# Mutating a minibinder against a Sphingomonas MarR regulator

The target is a MarR family winged helix-turn-helix transcriptional regulator from Sphingomonas.

Target sequence: MLSIRRRRETVFPDLDVGDLAWNLLLDLYIHHGVERRVSITALCATAGAPTSTALRHVNALIDSGIFTREPDPLDRRRAFVRLAPQVIAALDQFLSDQFQRAQTTLRD

Starting minibinder: MRRRRRRRRRARLKRLVAAAAESGNIEELMEEMESLSPEEARELFEAYVEYLVEKGLKERYEDAALLYYFLKAIIRERR

Backbone model:
């Protein structure tokens, strides 16, 4: 299995991305891949950390511009969250580099 | 005849998704995605993600991210 956790710092060299933040990023990335919206509540509920801790991280990522908050026009109590477009591009490049590195190692 | 072949293929692909998710080995999934049409490859990727989310298999989310990148590469190569 590719271990992309050890190289996640290359995605955000100016940000100390811990395990929780990385898992939140991955959750949003795969849902982007299946074209599904993720509410802040759902993201925090499945984060694997206490809800207040997860929410604090989500809000910090929104404030830093890594996440984009989108209010639900049909329900004011609900907000969706997605990865900012530049973050998707950075993850795409990171994953491209992981595939390249893995192929070189296995051939050798 | 065509409906039976599609049901058998769909069942096989569902088993492939489950096996990849439970084992953590996506190599056979990737091989299957390359052999399918781009539309079918996307459907297979979506089935894998839906399986992971339904089962709560967070440890596989990195594999799903790699599969999404791989799917985009397949689509780009066939344009």

All structures and binding effects here were predicted from computer models, not measured.

## 1. K72F

The K72F variant was predicted to bind the target far worse than the starting sequence. Lys72, on the binder's fourth helix, had formed a salt bridge with the target's Asp92. Phenylalanine has no charge to offer an aspartate, which may explain why the mutant could not be placed reliably on the target.

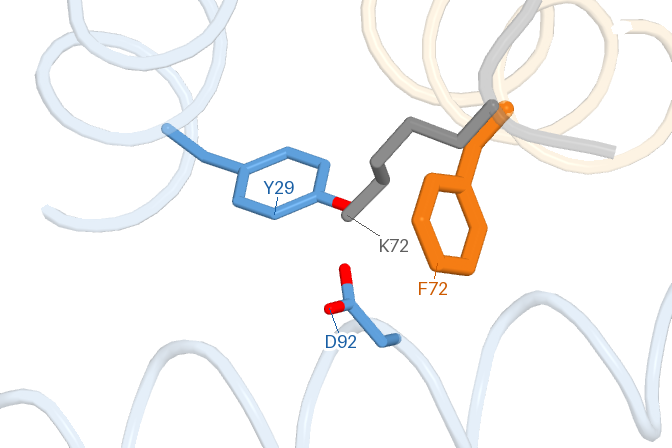
K72F beside Tyr29 and Asp92, with the old side chain in gray, the new one in orange and target residues in blue. Dashes in these pictures mark polar contacts in a single prediction; the text follows the consensus of the predictions, so the two can differ.

## 2. E62D

With E62D, the binder was expected to hold the target more loosely. Glu62, on helix 4, lay against the target's Ile4, Arg5 and Leu26, with a salt bridge to Arg5 and a hydrogen bond to Trp22. The shorter aspartate kept all of this and added a hydrogen bond to the Arg5 backbone, so the contacts did not explain the decline.

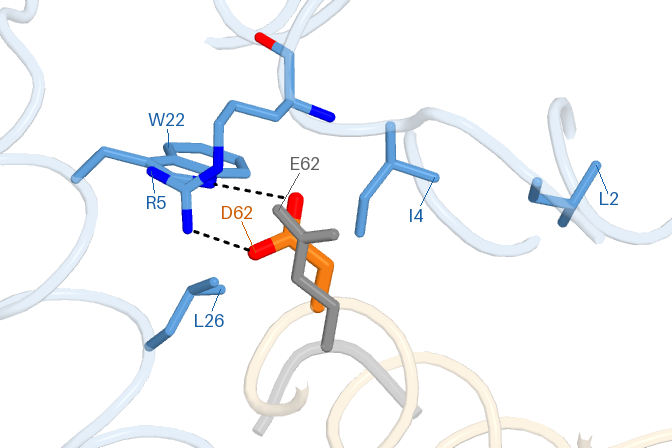
E62D with the target's Ile4, Arg5, Trp22 and Leu26.

## 3. V49A

By the model's reckoning, V49A made a much weaker binder than the parent sequence. Val49, on helix 3, rested on the target's Ile30 and Val34, which alanine only grazed. Although the binder's Lys58 gained contact with the target's Ala47, a lone methyl group was probably too small to cover this hydrophobic patch.

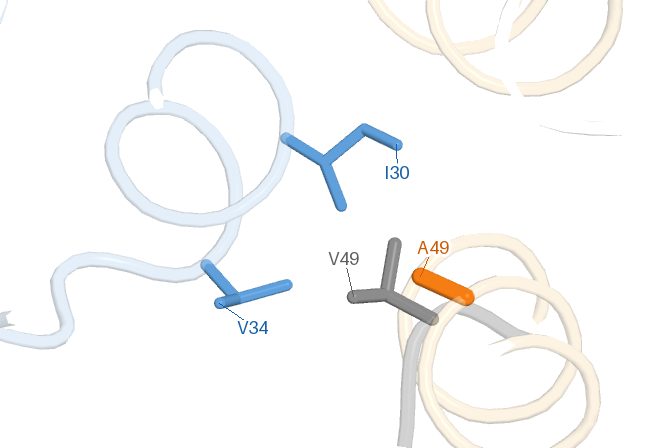
V49A with the target's Ile30 and Val34.

## 4. L66F and Y68S

The design carrying L66F and Y68S was predicted to bind worse. On helix 4, Leu66 had touched the target's Leu95 and Phe99, whereas phenylalanine reached only Phe99. Tyr68 had spanned the target's Tyr29, His32 and Gly33, and serine kept only Tyr29.

Elsewhere, the binder's Arg42 gained a salt bridge to the target's Glu35, while Lys58 lost its bridge to Asp27. Reduced packing was a plausible cause, but neither mutation could be singled out.

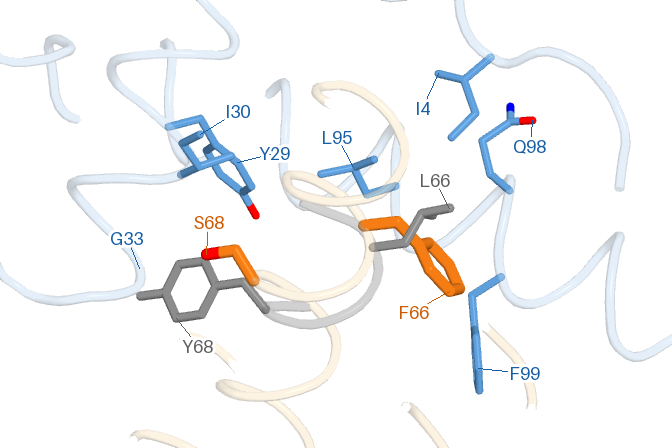
L66F and Y68S near the target's Tyr29, Gly33, Leu95 and Phe99.

## 5. L66I and K72H

Once L66I and K72H were introduced, predicted binding became far looser. No trustworthy bound arrangement emerged to compare with the old contacts. Isoleucine branches closer to the backbone than leucine and might have fitted the target's Leu95 and Phe99 differently. Histidine, short and mostly neutral, is a poor substitute for lysine opposite the target's Asp92. Either could have contributed.

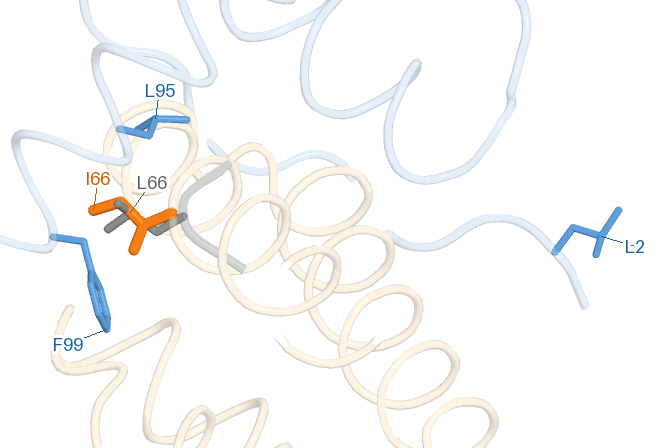
L66I with the target's Leu95 and Phe99.

## 6. A73R and I74L

The model rated the A73R and I74L variant a stronger binder than the parent sequence. Neither helix 4 position had made lasting contact with the target. Leu74 still made none, but Arg73 reached the target's Phe99. Arginine's long chain and flat, charged tip can both lie against an aromatic ring, a possible source of the gain, though the mutations were not tested separately. Both were carried forward in the new parent sequence.

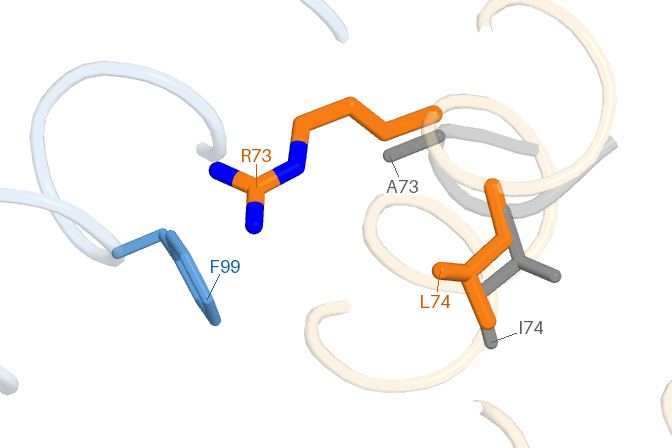
A73R and I74L with the target's Phe99.

## 7. E50L and L66S

The E50L and L66S design was predicted to bind far worse. Glu50, on helix 3, had formed a salt bridge with Arg36 in a target loop, and leucine found no regular partner. The small, polar Ser66 kept the target's Phe99 but lost Leu95. A charge pair and a hydrophobic contact disappeared together, so their individual costs were unclear.

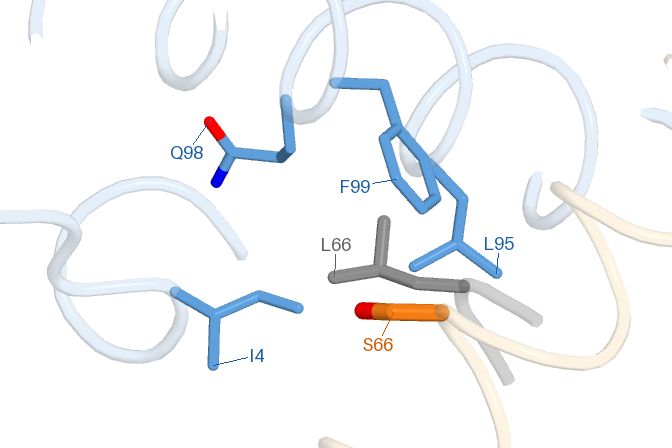
L66S with the target's Leu95, Gln98 and Phe99.

## 8. E46W

With E46W in place, the modelled grip on the target was much looser. Glu46, on helix 3, had leaned on the target's Val34. Tryptophan kept that contact, reached Glu35 and hydrogen-bonded to the Gly33 backbone. These additions did not account for the result, although the bulky ring may have been awkward to accommodate.

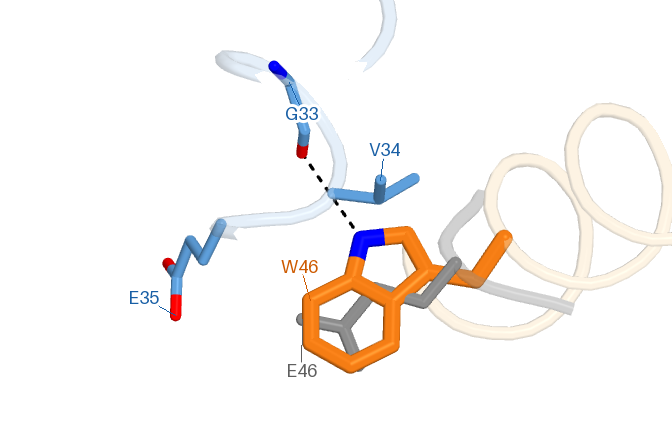
E46W with the target's Gly33, Val34 and Glu35.

## 9. A64P

By the model's estimate, A64P gave a far weaker binder than the parent sequence. Ala64 sat within helix 4 and only brushed the target's Ile30, yet the mutant had no dependable binding position. Proline lacks the backbone hydrogen needed for helical bonding, so it may have distorted the helix carrying most of the interface.

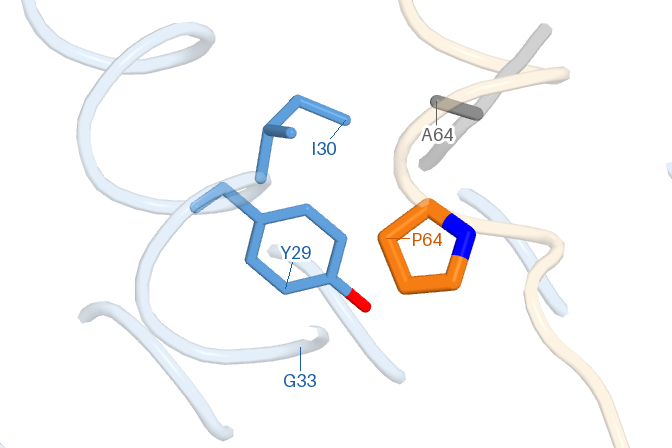
A64P with the target's Tyr29, Ile30 and Gly33.

## 10. A64I

The A64I variant was predicted to bind far worse. A larger hydrophobic side chain could in principle have built on alanine's light contact with the target's Ile30, but the complex could not be modelled with confidence. Taken with the proline result, this suggested that position 64 needed a small, helix-friendly residue.

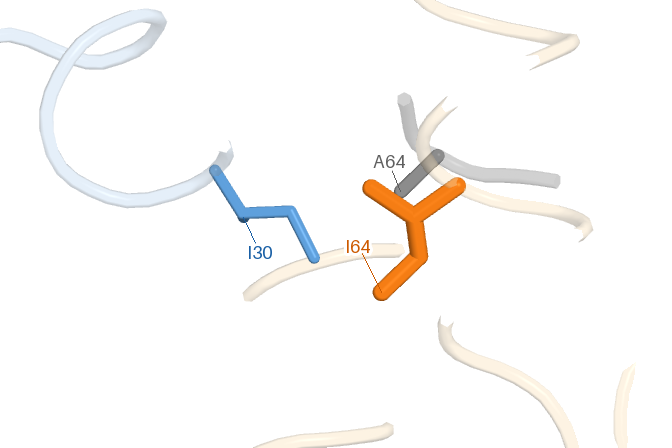
A64I with the target's Ile30.

## 11. Y61M and F70M

After Y61M and F70M, the binder was expected to hold much more loosely. Both methionines, on helix 4, kept their predecessors' target partners: Leu26, Asp27 and Ile30 for position 61, and Phe99 for position 70. The binder's Glu62 even picked up packing and a salt bridge with the target's Arg5, and Ala64 settled against Ile30.

The contacts therefore offered no explanation. Flexible methionine may have filled one or both sites less well than a rigid ring.

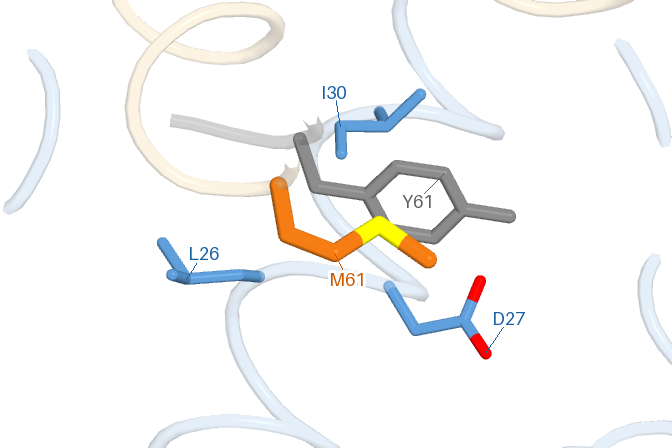
Y61M with the target's Leu26, Asp27 and Ile30.

## 12. V49L and K58L

The model judged the V49L and K58L design a far weaker binder than the parent sequence, and its placement on the target was uncertain. Lys58, on helix 4, had made a salt bridge to the target's Asp27 and hydrogen bonds to Thr46, including its backbone. A leucine side chain can do neither. Leu49 might also have crowded the target's Ile30 and Val34, where valine had fitted.

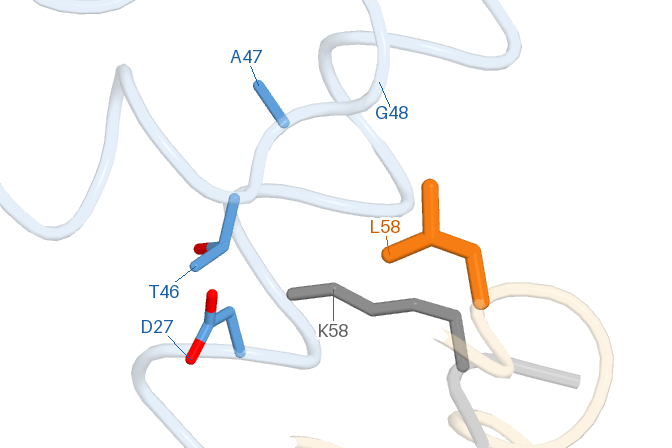
K58L with the target's Asp27, Thr46, Ala47 and Gly48.

## 13. Y68G and K72S

The Y68G and K72S variant was predicted to bind far worse. Both positions fell out of contact, giving up Tyr68's packing on the target's Tyr29, His32 and Gly33 and Lys72's salt bridge to Asp92. The binder's Lys58 gained the target's Ala47 but lost its bridge to Asp27. The new residues were probably too small to reach across, and glycine may also have loosened the helix.

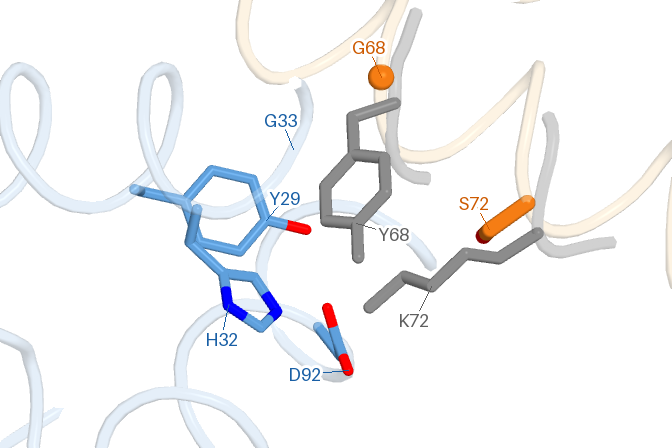
Y68G and K72S with the target's Tyr29, His32, Gly33 and Asp92.

## 14. E50D and E62F

With E50D and E62F, the binder was predicted to hold the target more tightly. Asp50 preserved the salt bridge to the target's Arg36. In the parent sequence, Glu62 had hydrogen-bonded to the target's Trp22 and touched Leu26, whereas phenylalanine nestled among Trp22, Leu26, Phe94 and Leu95. Elsewhere on the binder, Lys58 gained the target's Ala47, Arg73 hydrogen-bonded to Gln103, and Tyr68 lost His32.

This hydrophobic cluster plausibly suited a ring better than either acid tried at position 62, though E50D could have shared the credit. Both mutations joined the parent sequence.

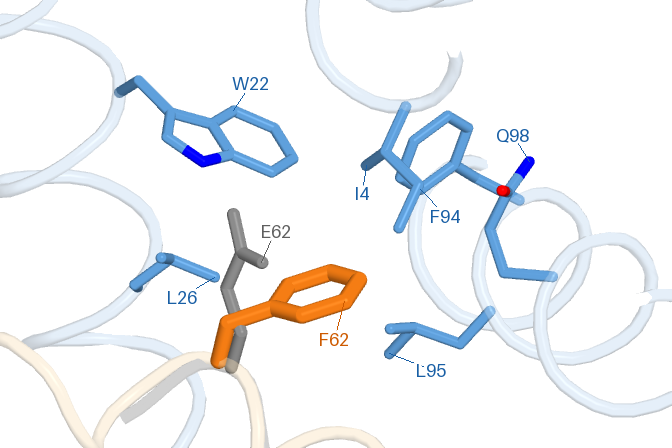
E62F with the target's Trp22, Leu26, Phe94 and Leu95.

## 15. Y69I

By the model's reckoning, Y69I made a stronger binder than the parent sequence. Tyr69, on helix 4, had touched the target's Ser96 and Phe99 and hydrogen-bonded to Ser96. Isoleucine gave up that bond but extended its packing to Asp92 and Leu95, while the binder's Phe62 lost the target's Phe94. A compact hydrophobic fit against this target helix seemed to outweigh the hydrogen bond. The mutation was kept.

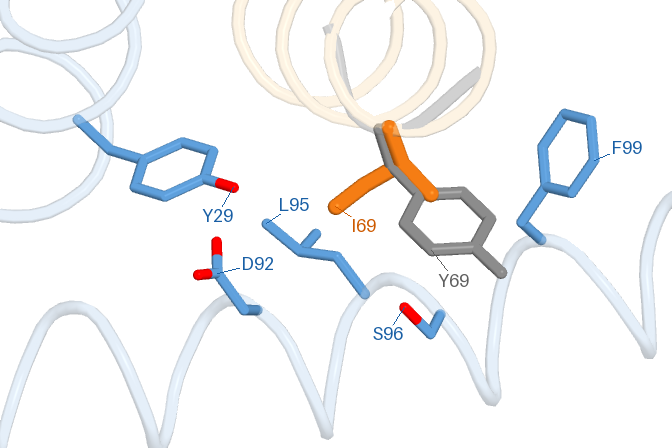
Y69I with the target's Asp92, Leu95, Ser96 and Phe99.

## 16. M1P and E46K

The M1P and E46K design was predicted to bind about as well as the parent sequence. Position 1, in the binder's opening loop, stayed clear of the interface. Lys46 leaned on the target's Val34 as glutamate had, suggesting that a slender side chain mattered more there than its charge. Neither mutation was carried forward.

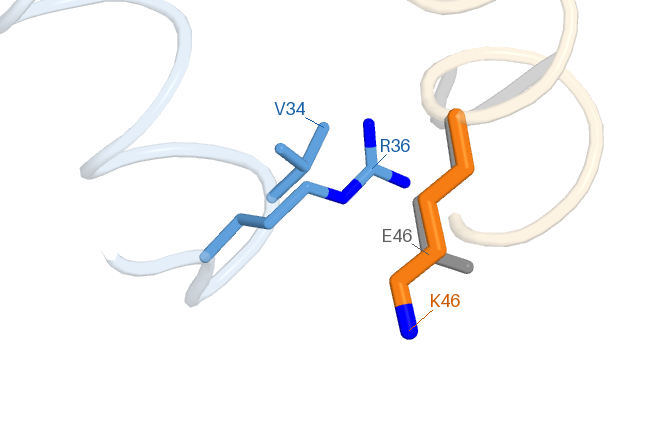
E46K with the target's Val34 and Arg36.

## 17. Y61M and R73A

Once Y61M and R73A were combined, predicted binding became looser. Met61 retained the target's Leu26, Asp27 and Ile30 and added Asn23. Arg73 had by now only skimmed the target's Ser96, Phe99 and Gln103, and alanine lost even that. Both designs containing Y61M fared worse, hinting at a preference for tyrosine, but each included another mutation.

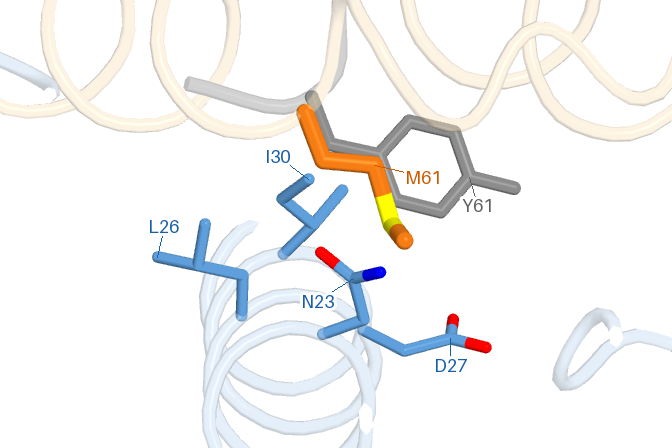
Y61M with the target's Asn23, Leu26, Asp27 and Ile30.

## What the target wants from a binder

The best sequence came from design 15 and combined E50D, E62F, Y69I, A73R and I74L. It was predicted to bind far better than the start, with a confidently modelled interface.

Final sequence: MRRRRRRRRRARLKRLVAAAAESGNIEELMEEMESLSPEEARELFEAYVDYLVEKGLKERYFDAALLYIFLKRLIRERR

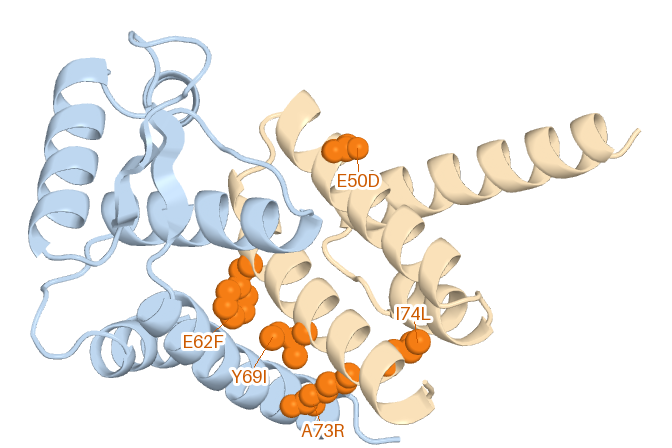
The final complex, with the target in pale blue, the binder in pale orange and side chains that differ from the start as orange spheres.

The predictions favor a hydrophobic face on the binder's fourth helix. In the best design, Phe62 met the target's Trp22, Leu26, Leu95 and Gln98, while Leu66 and the compact Ile69 covered Leu95 and Phe99. The binder's Met30 and Phe70 also lay against Phe99. Its Tyr61 and Tyr68 covered the target helix running through Leu26, Tyr29, Ile30 and Gly33, and from helix 3, Val49 supplied the bulk that Ile30 and Val34 appeared to need.

Around this face, the predictions favor complementary charges: lysines at binder positions 58 and 72 for the target's Asp27 and Asp92, and an acid at 50 for Arg36. Arginine at 73 may help, though its contacts were marginal. Much of the evidence for these charges, and for positions 61, 66, 68 and 70, came from paired mutations.

The models argue against removing those salt bridges, shrinking Val49 or Tyr68, putting tryptophan at 46, or replacing Ala64 with proline or isoleucine. Extra contacts alone did not ensure better predicted binding: the target seemed to prefer well-fitted hydrophobic side chains, with its charged partners left in place.